Designing a minibinder against a bacterial DUF488 domain-containing protein

The site on this bacterial DUF488 domain-containing protein poses a problem of mixed chemistry. Leucines and phenylalanines on its helices offer a greasy surface, but aspartates lie beside them, and the neighboring loops present arginines, a proline, a tyrosine and backbone groups that can form hydrogen bonds. A binder has to cover the nonpolar parts without leaving the polar ones stranded. All structures and binding effects described here are computed, not measured.

The target sequence: MPTLYTIGYERRPLSELIRLLQEAKVDAVIDVRLRNTSQLAGYTKRDDLAFLLSAGFGIAYEHHPELAPTPEILDAYIEGQEWPRYSARFVALLRERLAENVGRDILARYEAACLLCHEAAPERCHRRLVAEHWAAQTPELVIVHL

The starting binder, 63 residues long: QNEKEELEYEIKQVIDMIIIILQVLDKNPGGEMSKEHRERFKKRIIELKEELAEMLKKREELQ

The predicted pose of the binder on its target:
Amino acid sequence: MPTLYTIGYERRPLSELIRLLQEAKVDAVIDVRLRNTSQLAGYTKRDDLAFLLSAGFGIAYEHHPELAPTPEILDAYIEGQEWPRYSARFVALLRERLAENVGRDILARYEAACLLCHEAAPERCHRRLVAEHWAAQTPELVIVHL
Amino acid sequence: QNEKEELEYEIKQVIDMIIIILQVLDKNPGGEMSKEHRERFKKRIIELKEELAEMLKKREELQ
């Protein structure tokens, strides 16, 4: 039964992030942030995260900005657009971009991939919508939010 | 205010990164990690310490 993990780093020390990834035996982190050098990300990892995970812990790292909302979709949500409208716009974007093809490729390459974004909770995070979009195409996929 | 809180968060993240890199280097004293990767981690610690020093100075100025 394949498992897809998700994780957020908000208010979470890097040591805890690494511990959770290792306990779950994650073999690849799939960064679904629009920008992995964002100031809001602080030091949670421009090129450092990719190098630390791969060279330091043997965990592959891939950045997939095509799995992130566009600036327009994200800005509308930040400015107060309600979650149902944001999620509908983002799911339409995933469909338009054929995001399930990215999912098929990633799930074939890794035994335990983990989607990464900022938000601590998955309920109002695009990473959950990506995971659910992929699970719709892979019915046996189990989603675990770390 | 928000600027001070954000700075404190960034300081903690930099310190945490330095500690993690030191732990990685300690667990891999030689042979297991390429010499290039080890040197890159060592260089990164130096850069992070310099960044931390700047953040600590800014924190003092915000008090």

The binder uses two helices joined by a loop. At the outset, its first helix lies against target L14, S15 and F57, among others, and its second against target D48, F51, L52 and A55. Each variant is made from the best design so far, called the template, and compared with it. Substitutions always refer to the binder.

1. What does K12F, in the first helix, do? It is predicted to improve binding. The lysine has no lasting contact with the target, whereas the phenylalanine rests on target P13, and the binder shifts its pose. Aromatic rings pair well with proline rings, so the gain plausibly comes from this added nonpolar contact. The variant becomes the template.

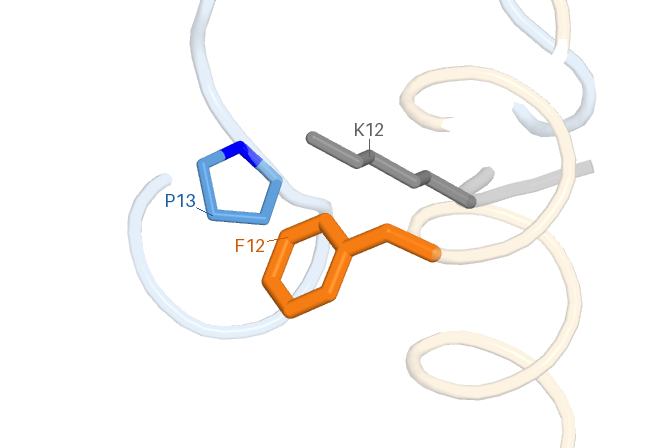
K12F beside target P13, with the old side chain in gray, the new one in orange and target residues in blue. Throughout, dashed lines are the polar contacts of just the one model drawn; the discussion ignores those that don't recur across predictions.

2. How does R40Y fare in the second helix? It scores level with the template. The arginine lies against target F51 and hydrogen-bonds to the backbone of target D47. The tyrosine keeps F51, packs against target D47 and D48, and hydrogen-bonds to both the backbone and side chain of D48 instead. As the pose moves, binder M17 reaches target D48 while binder F41 loses target A55. Gains and losses seem to cancel, and R40 stays.

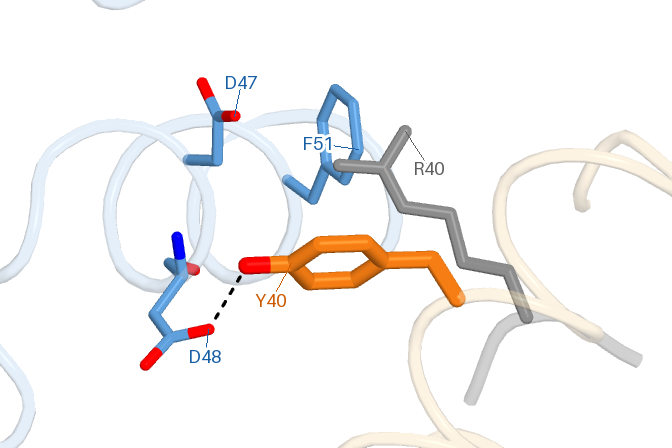
R40Y with target D47, D48 and F51.

3. What happens with F41W, also in the second helix? The variant is a far poorer predicted binder. The phenylalanine spans target F51, L52, A55 and G56, but tryptophan holds only F51 and L52. Binder H37 also loses target A55, and a new contact between binder M17 and target D48 does not compensate. The larger ring probably cannot settle close to the small alanine and glycine. F41 is retained.

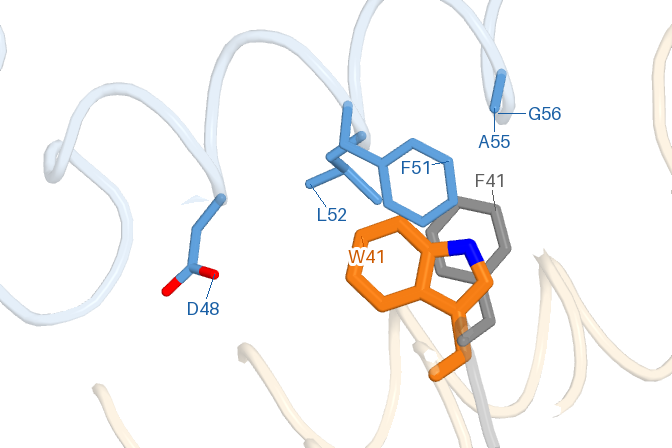
F41W with target D48, F51, L52, A55 and G56.

4. And what of F41I? The calculation strongly disfavors it. Of the surface the phenylalanine covers, isoleucine reaches only target F51. The pose changes, bringing binder I21 onto target L52 and binder M33 onto target F51, while binder H37 comes away from target A55. Taken with the tryptophan result, this suggests that the position needs a particular shape as well as a hydrophobic side chain. The template is unchanged.

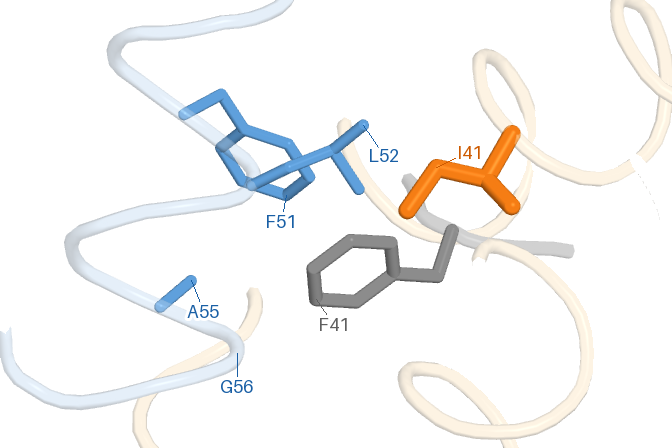
F41I with target F51, L52, A55 and G56.

5. What is the effect of I20Y, in the first helix? It scores far below the template. The isoleucine sits among target L14, S15, L52 and F57. With tyrosine there, the complex cannot be placed with confidence, so no new contacts can be described. A long, rigid ring with a polar tip may simply not fit where a compact aliphatic group does. I20 remains.

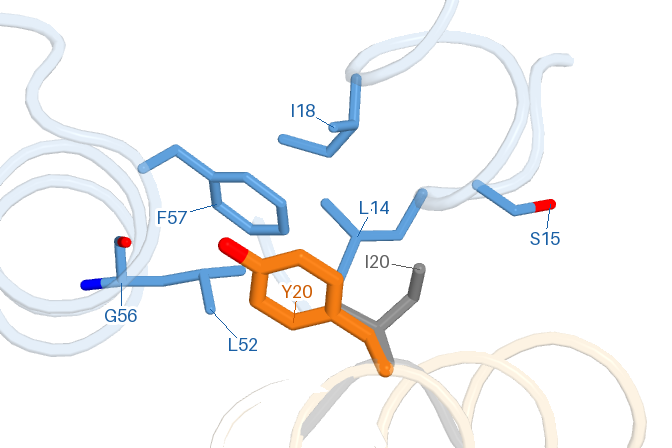
I20Y, with the variant laid onto the earlier design's pose, near target L14, S15, L52 and F57.

6. How do Y9Q, F12Y, D16S and I20T behave together? This set of first-helix substitutions underperforms badly in silico. Binder Y9 lies along target R11 and hydrogen-bonds to the backbone of target R12, whereas glutamine only grazes R11. Binder Y12 still covers target P13. Serine at binder position 16 keeps the hydrogen bonds to the backbone of target L14 and S15 but lacks the aspartate's bond to the S15 side chain. Binder T20 bonds to the S15 backbone while touching target L14, L52 and F57, which puts a hydroxyl in greasy surroundings. The pose shifts, and binder M17 gains target D48. No single substitution can be blamed, and none is kept.

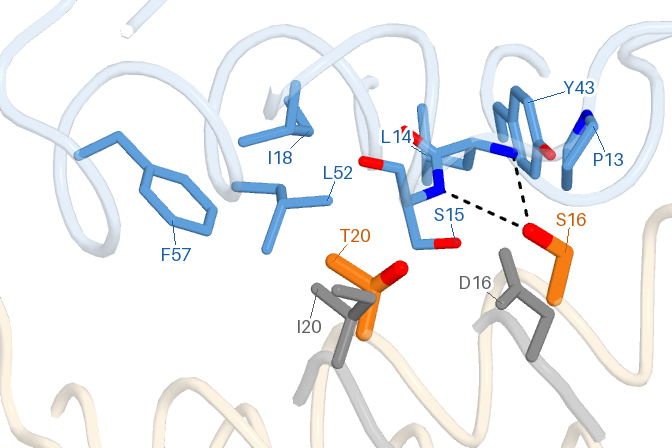
I20T and D16S with target P13, L14, S15, L52 and F57.

7. What comes of combining F12Q, Q13H, V24N and R44K? The combination is predicted to impair binding severely. In the template, binder F12 covers target P13 and binder V24 covers target G56 and F57. Binder Q13 only brushes target R12, as binder R44 does target G42 and D48. The variant has no reliable modelled pose. Making two nonpolar contact residues polar is a plausible cause, but the effects cannot be separated, and the template stands.

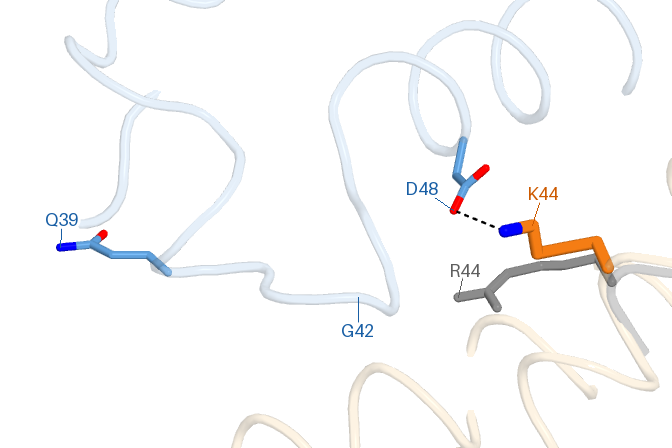
R44K with target Q39, G42 and D48.

8. What does M17Y do in the first helix? It makes a better predicted binder. The methionine touches target L14 and Y43, and the tyrosine keeps both while extending to target G42. Glycine has no side chain, so a flat ring can lie close to its backbone, and this wider coverage of the loop may explain the gain. The variant takes over as the template.

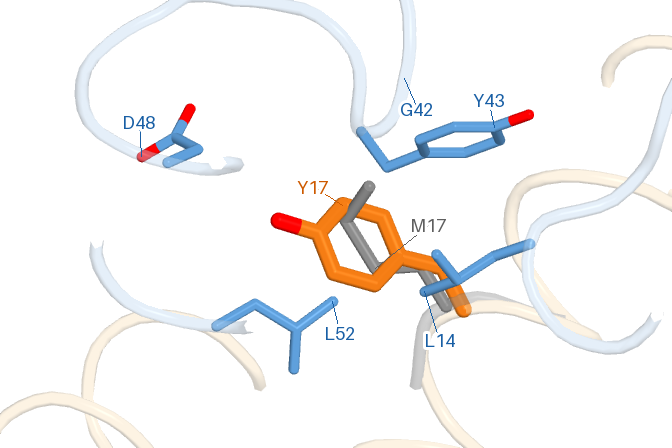
M17Y with target L14, G42, Y43, D48 and L52.

9. How does Q13M, one turn earlier on that helix, compare? It leaves predicted binding about the same. The glutamine makes glancing contact with target R12, P13 and Y43, while methionine packs more fully against R12 and P13. A flexible nonpolar chain suits the proline and the hydrocarbon stem of the arginine, but that brings no clear benefit here. The template keeps Q13.

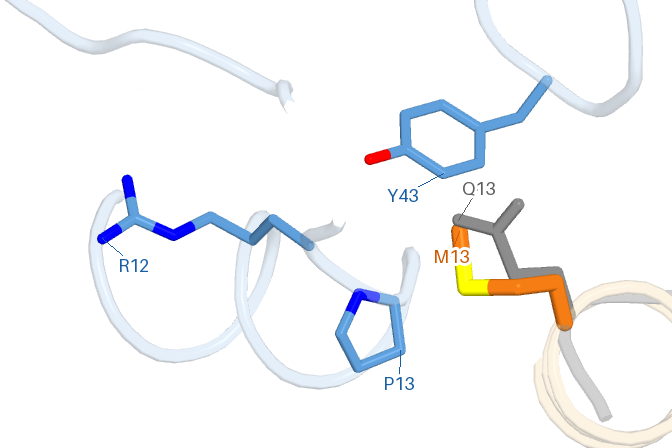
Q13M with target R12, P13 and Y43.

10. What follows from I20V? The calculation favors neither residue. In the current template the isoleucine contacts target L14, S15 and F57, and valine, one carbon smaller, does the same. Unlike tyrosine, it preserves the compact, branched shape that this spot appears to accept. With nothing gained, the substitution is not carried forward.

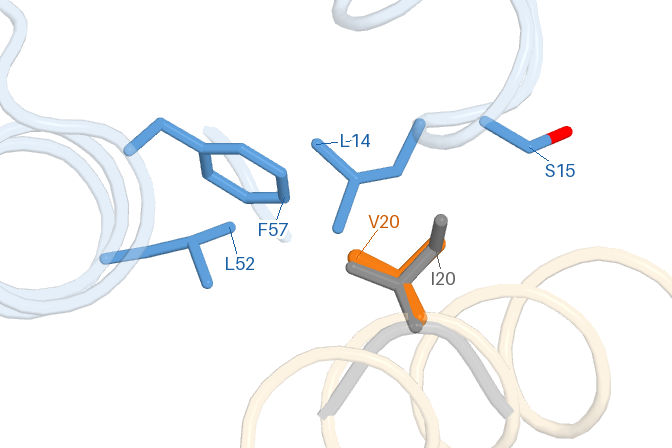
I20V with target L14, S15, L52 and F57.

11. What about E32Q, in the binder's loop? It scores about the same as the template. Neither glutamate nor glutamine has a steady contact with the target, so removing this charge has no evident route to affect the interface. E32 stays.

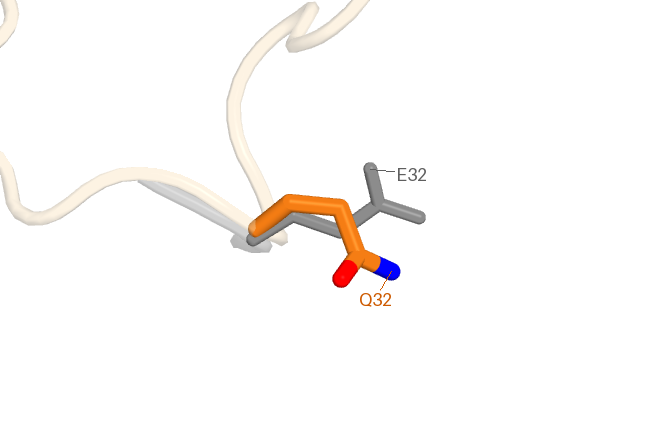
E32Q, with no target residue close enough to be drawn.

12. How does E10Q fare in the first helix? Predicted binding is essentially unchanged. Although its neighbor, binder Y9, touches the target, position 10 makes no consistent contact as either an acid or an amide. The template remains as it is.

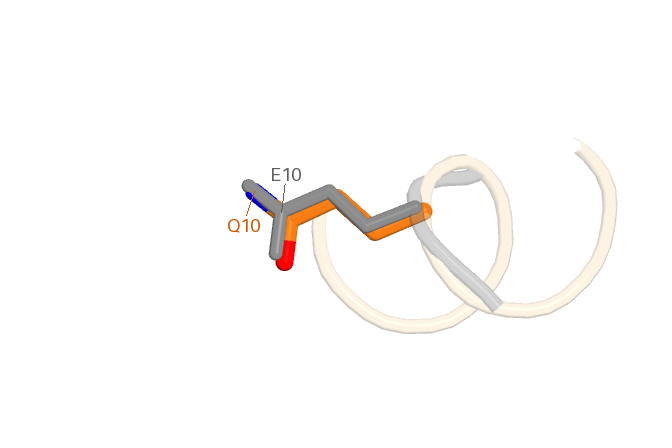
E10Q, with no target residue near enough to show.

13. What happens when Y9F, Q13M, I20V and E61A are made at once? The variant outperforms the template in silico. Binder F9 keeps the ring against target R11 but gives up the tyrosine's hydrogen bonds to the backbone of target R11 and R12. Binder M13 firms up the contact with target R12 and P13, and binder V20 preserves those with target L14, S15 and F57. Position 61, in the second helix, has no stable target contact before or after. Q13M and I20V are each neutral alone, so the gain may come from the other substitutions or from the combination; the contacts do not settle it. All four enter the template.

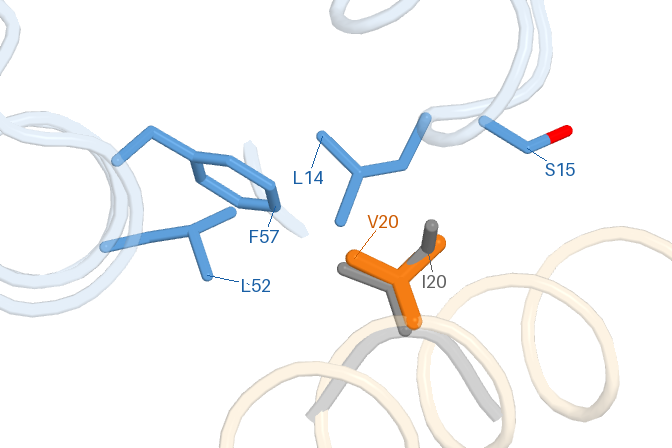
I20V with target L14, S15, L52 and F57.

14. What is the result of F41S? It is heavily disfavored by the calculation. Where phenylalanine covers target F51, L52, A55 and G56, serine scarcely reaches F51. The losses spread, as binder V20, H37 and R40 part from target F57, A55 and F51, respectively. Binder Y17 gains a hydrogen bond to target D48, and binder V24 meets target F51 and L52, but these do not make up the deficit. The ring appears to seat its neighbors as well as itself, and F41 is kept.

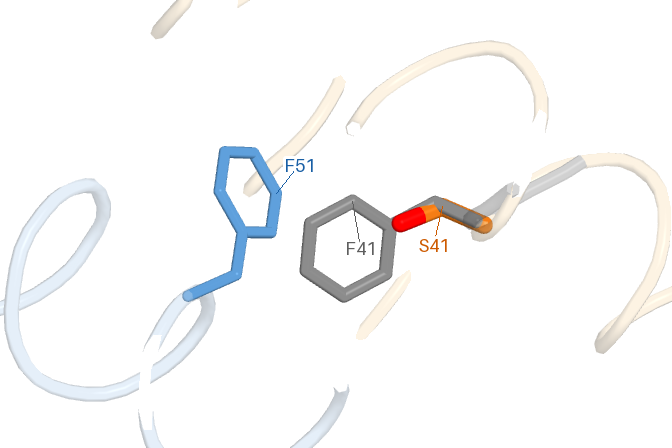
F41S near target F51, with the old binder laid onto the new pose.

15. How do E6N, M13K, Y17F and F41M perform as a group? They score well below the template, by a large margin. Asparagine forfeits the salt bridge from binder E6 to target R11. Lysine trades the methionine's packing on target R12 and P13 for a hydrogen bond to the backbone of target A41. Binder F17 retains target L14 and Y43 but exchanges G42 for D48 and L52. Binder M41 holds target F51 and A55 while losing L52 and G56, and binder R44 gains packing on target D48. The other results at position 41 make F41M a suspect, though this variant does not isolate it. None of the substitutions is adopted.

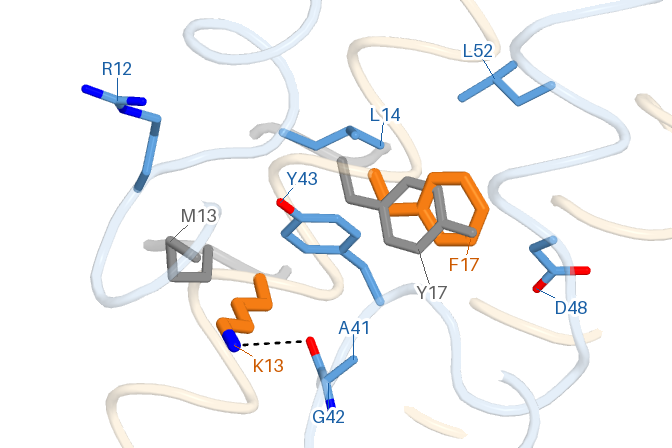
Y17F and M13K with target R12, L14, A41, G42, Y43, D48 and L52.

16. What does L7T do, early in the first helix? It makes neither a better nor a poorer predicted binder. Leucine and threonine both lack a persistent target contact. Binder R44 picks up packing against target D48, without an apparent effect on the outcome, and L7 stays.

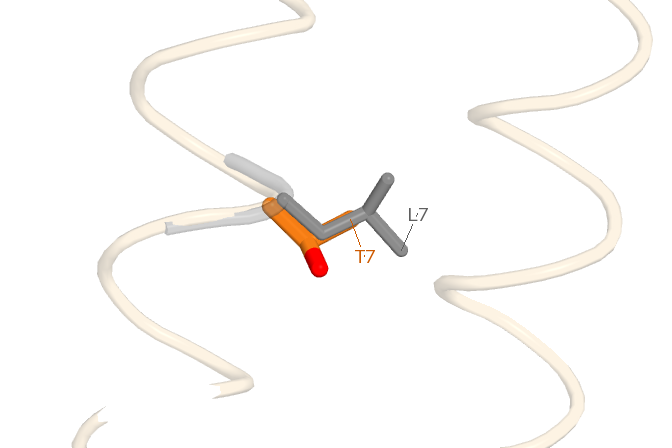
L7T, with no target residue within drawing range.

17. How does E32Q behave on the present template? Once again, predicted binding hardly changes. This loop position still has no regular contact with the target, charged or neutral, so the glutamate is left in place.

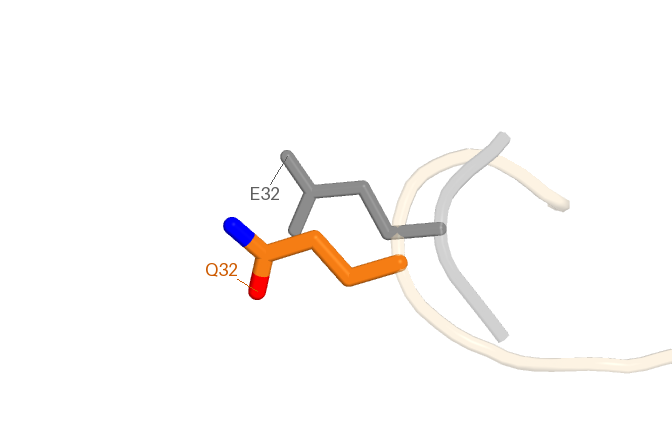
E32Q, with no target residue close enough to appear.

18. What about E60A, near the end of the second helix? It performs on a par with the template in silico. Neither the glutamate nor the alanine engages the target steadily, which fits the lack of effect. The substitution is not kept.

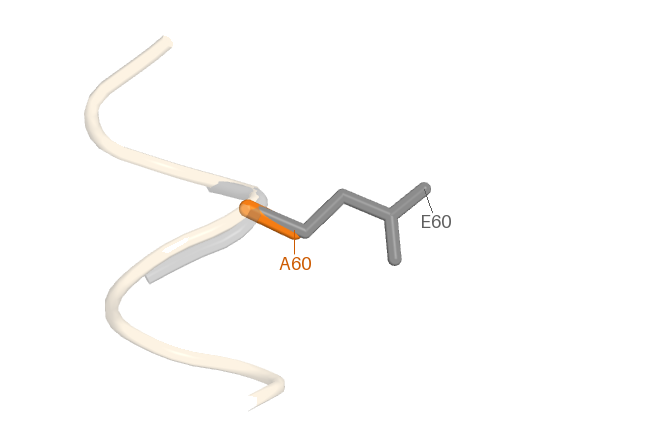
E60A, with no target residue near enough to be drawn.

The best design overall is variant 13, which carries Y9F, K12F, Q13M, M17Y, I20V and E61A. It is a far better predicted binder than the starting design, and its interface is modelled with confidence.

Its sequence: QNEKEELEFEIFMVIDYIIVILQVLDKNPGGEMSKEHRERFKKRIIELKEELAEMLKKREALQ

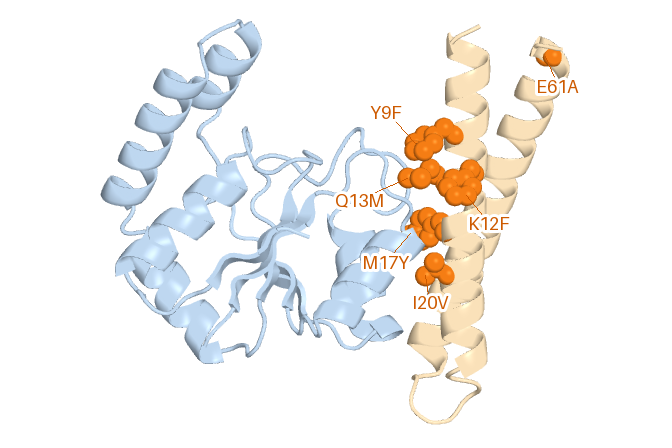
The whole final complex, with the target in pale blue, the binder in pale orange and the side chains that differ from the start as orange spheres.

What, then, does this target want from a binder? The predictions favor phenylalanine at binder position 41, spread across target F51, L52, A55 and G56, with binder H37 and R40 alongside. They favor a compact aliphatic residue at position 20, either isoleucine or valine, against target L14, S15 and F57. Aromatic rings are favored at position 12, on target P13, and at position 17, where tyrosine covers target L14, G42 and Y43.

The best design also places binder F9 on target R11, binder M13 on target R12 and P13, and binder V24 on target G56 and F57. Its polar contacts include hydrogen bonds from binder D16 to target L14 and S15, and salt bridges from binder E6 to target R11 and from binder R44 to target D48. No variant shows that any one of these is essential.

The calculations argue against tryptophan, isoleucine or serine at position 41, tyrosine at position 20, and making several nonpolar contact residues polar at once. Single substitutions at binder positions 7, 10, 32 and 60, which lack steady target contacts, make little predicted difference. What the predictions favor most is nonpolar side chains whose shapes match the target surface beneath them.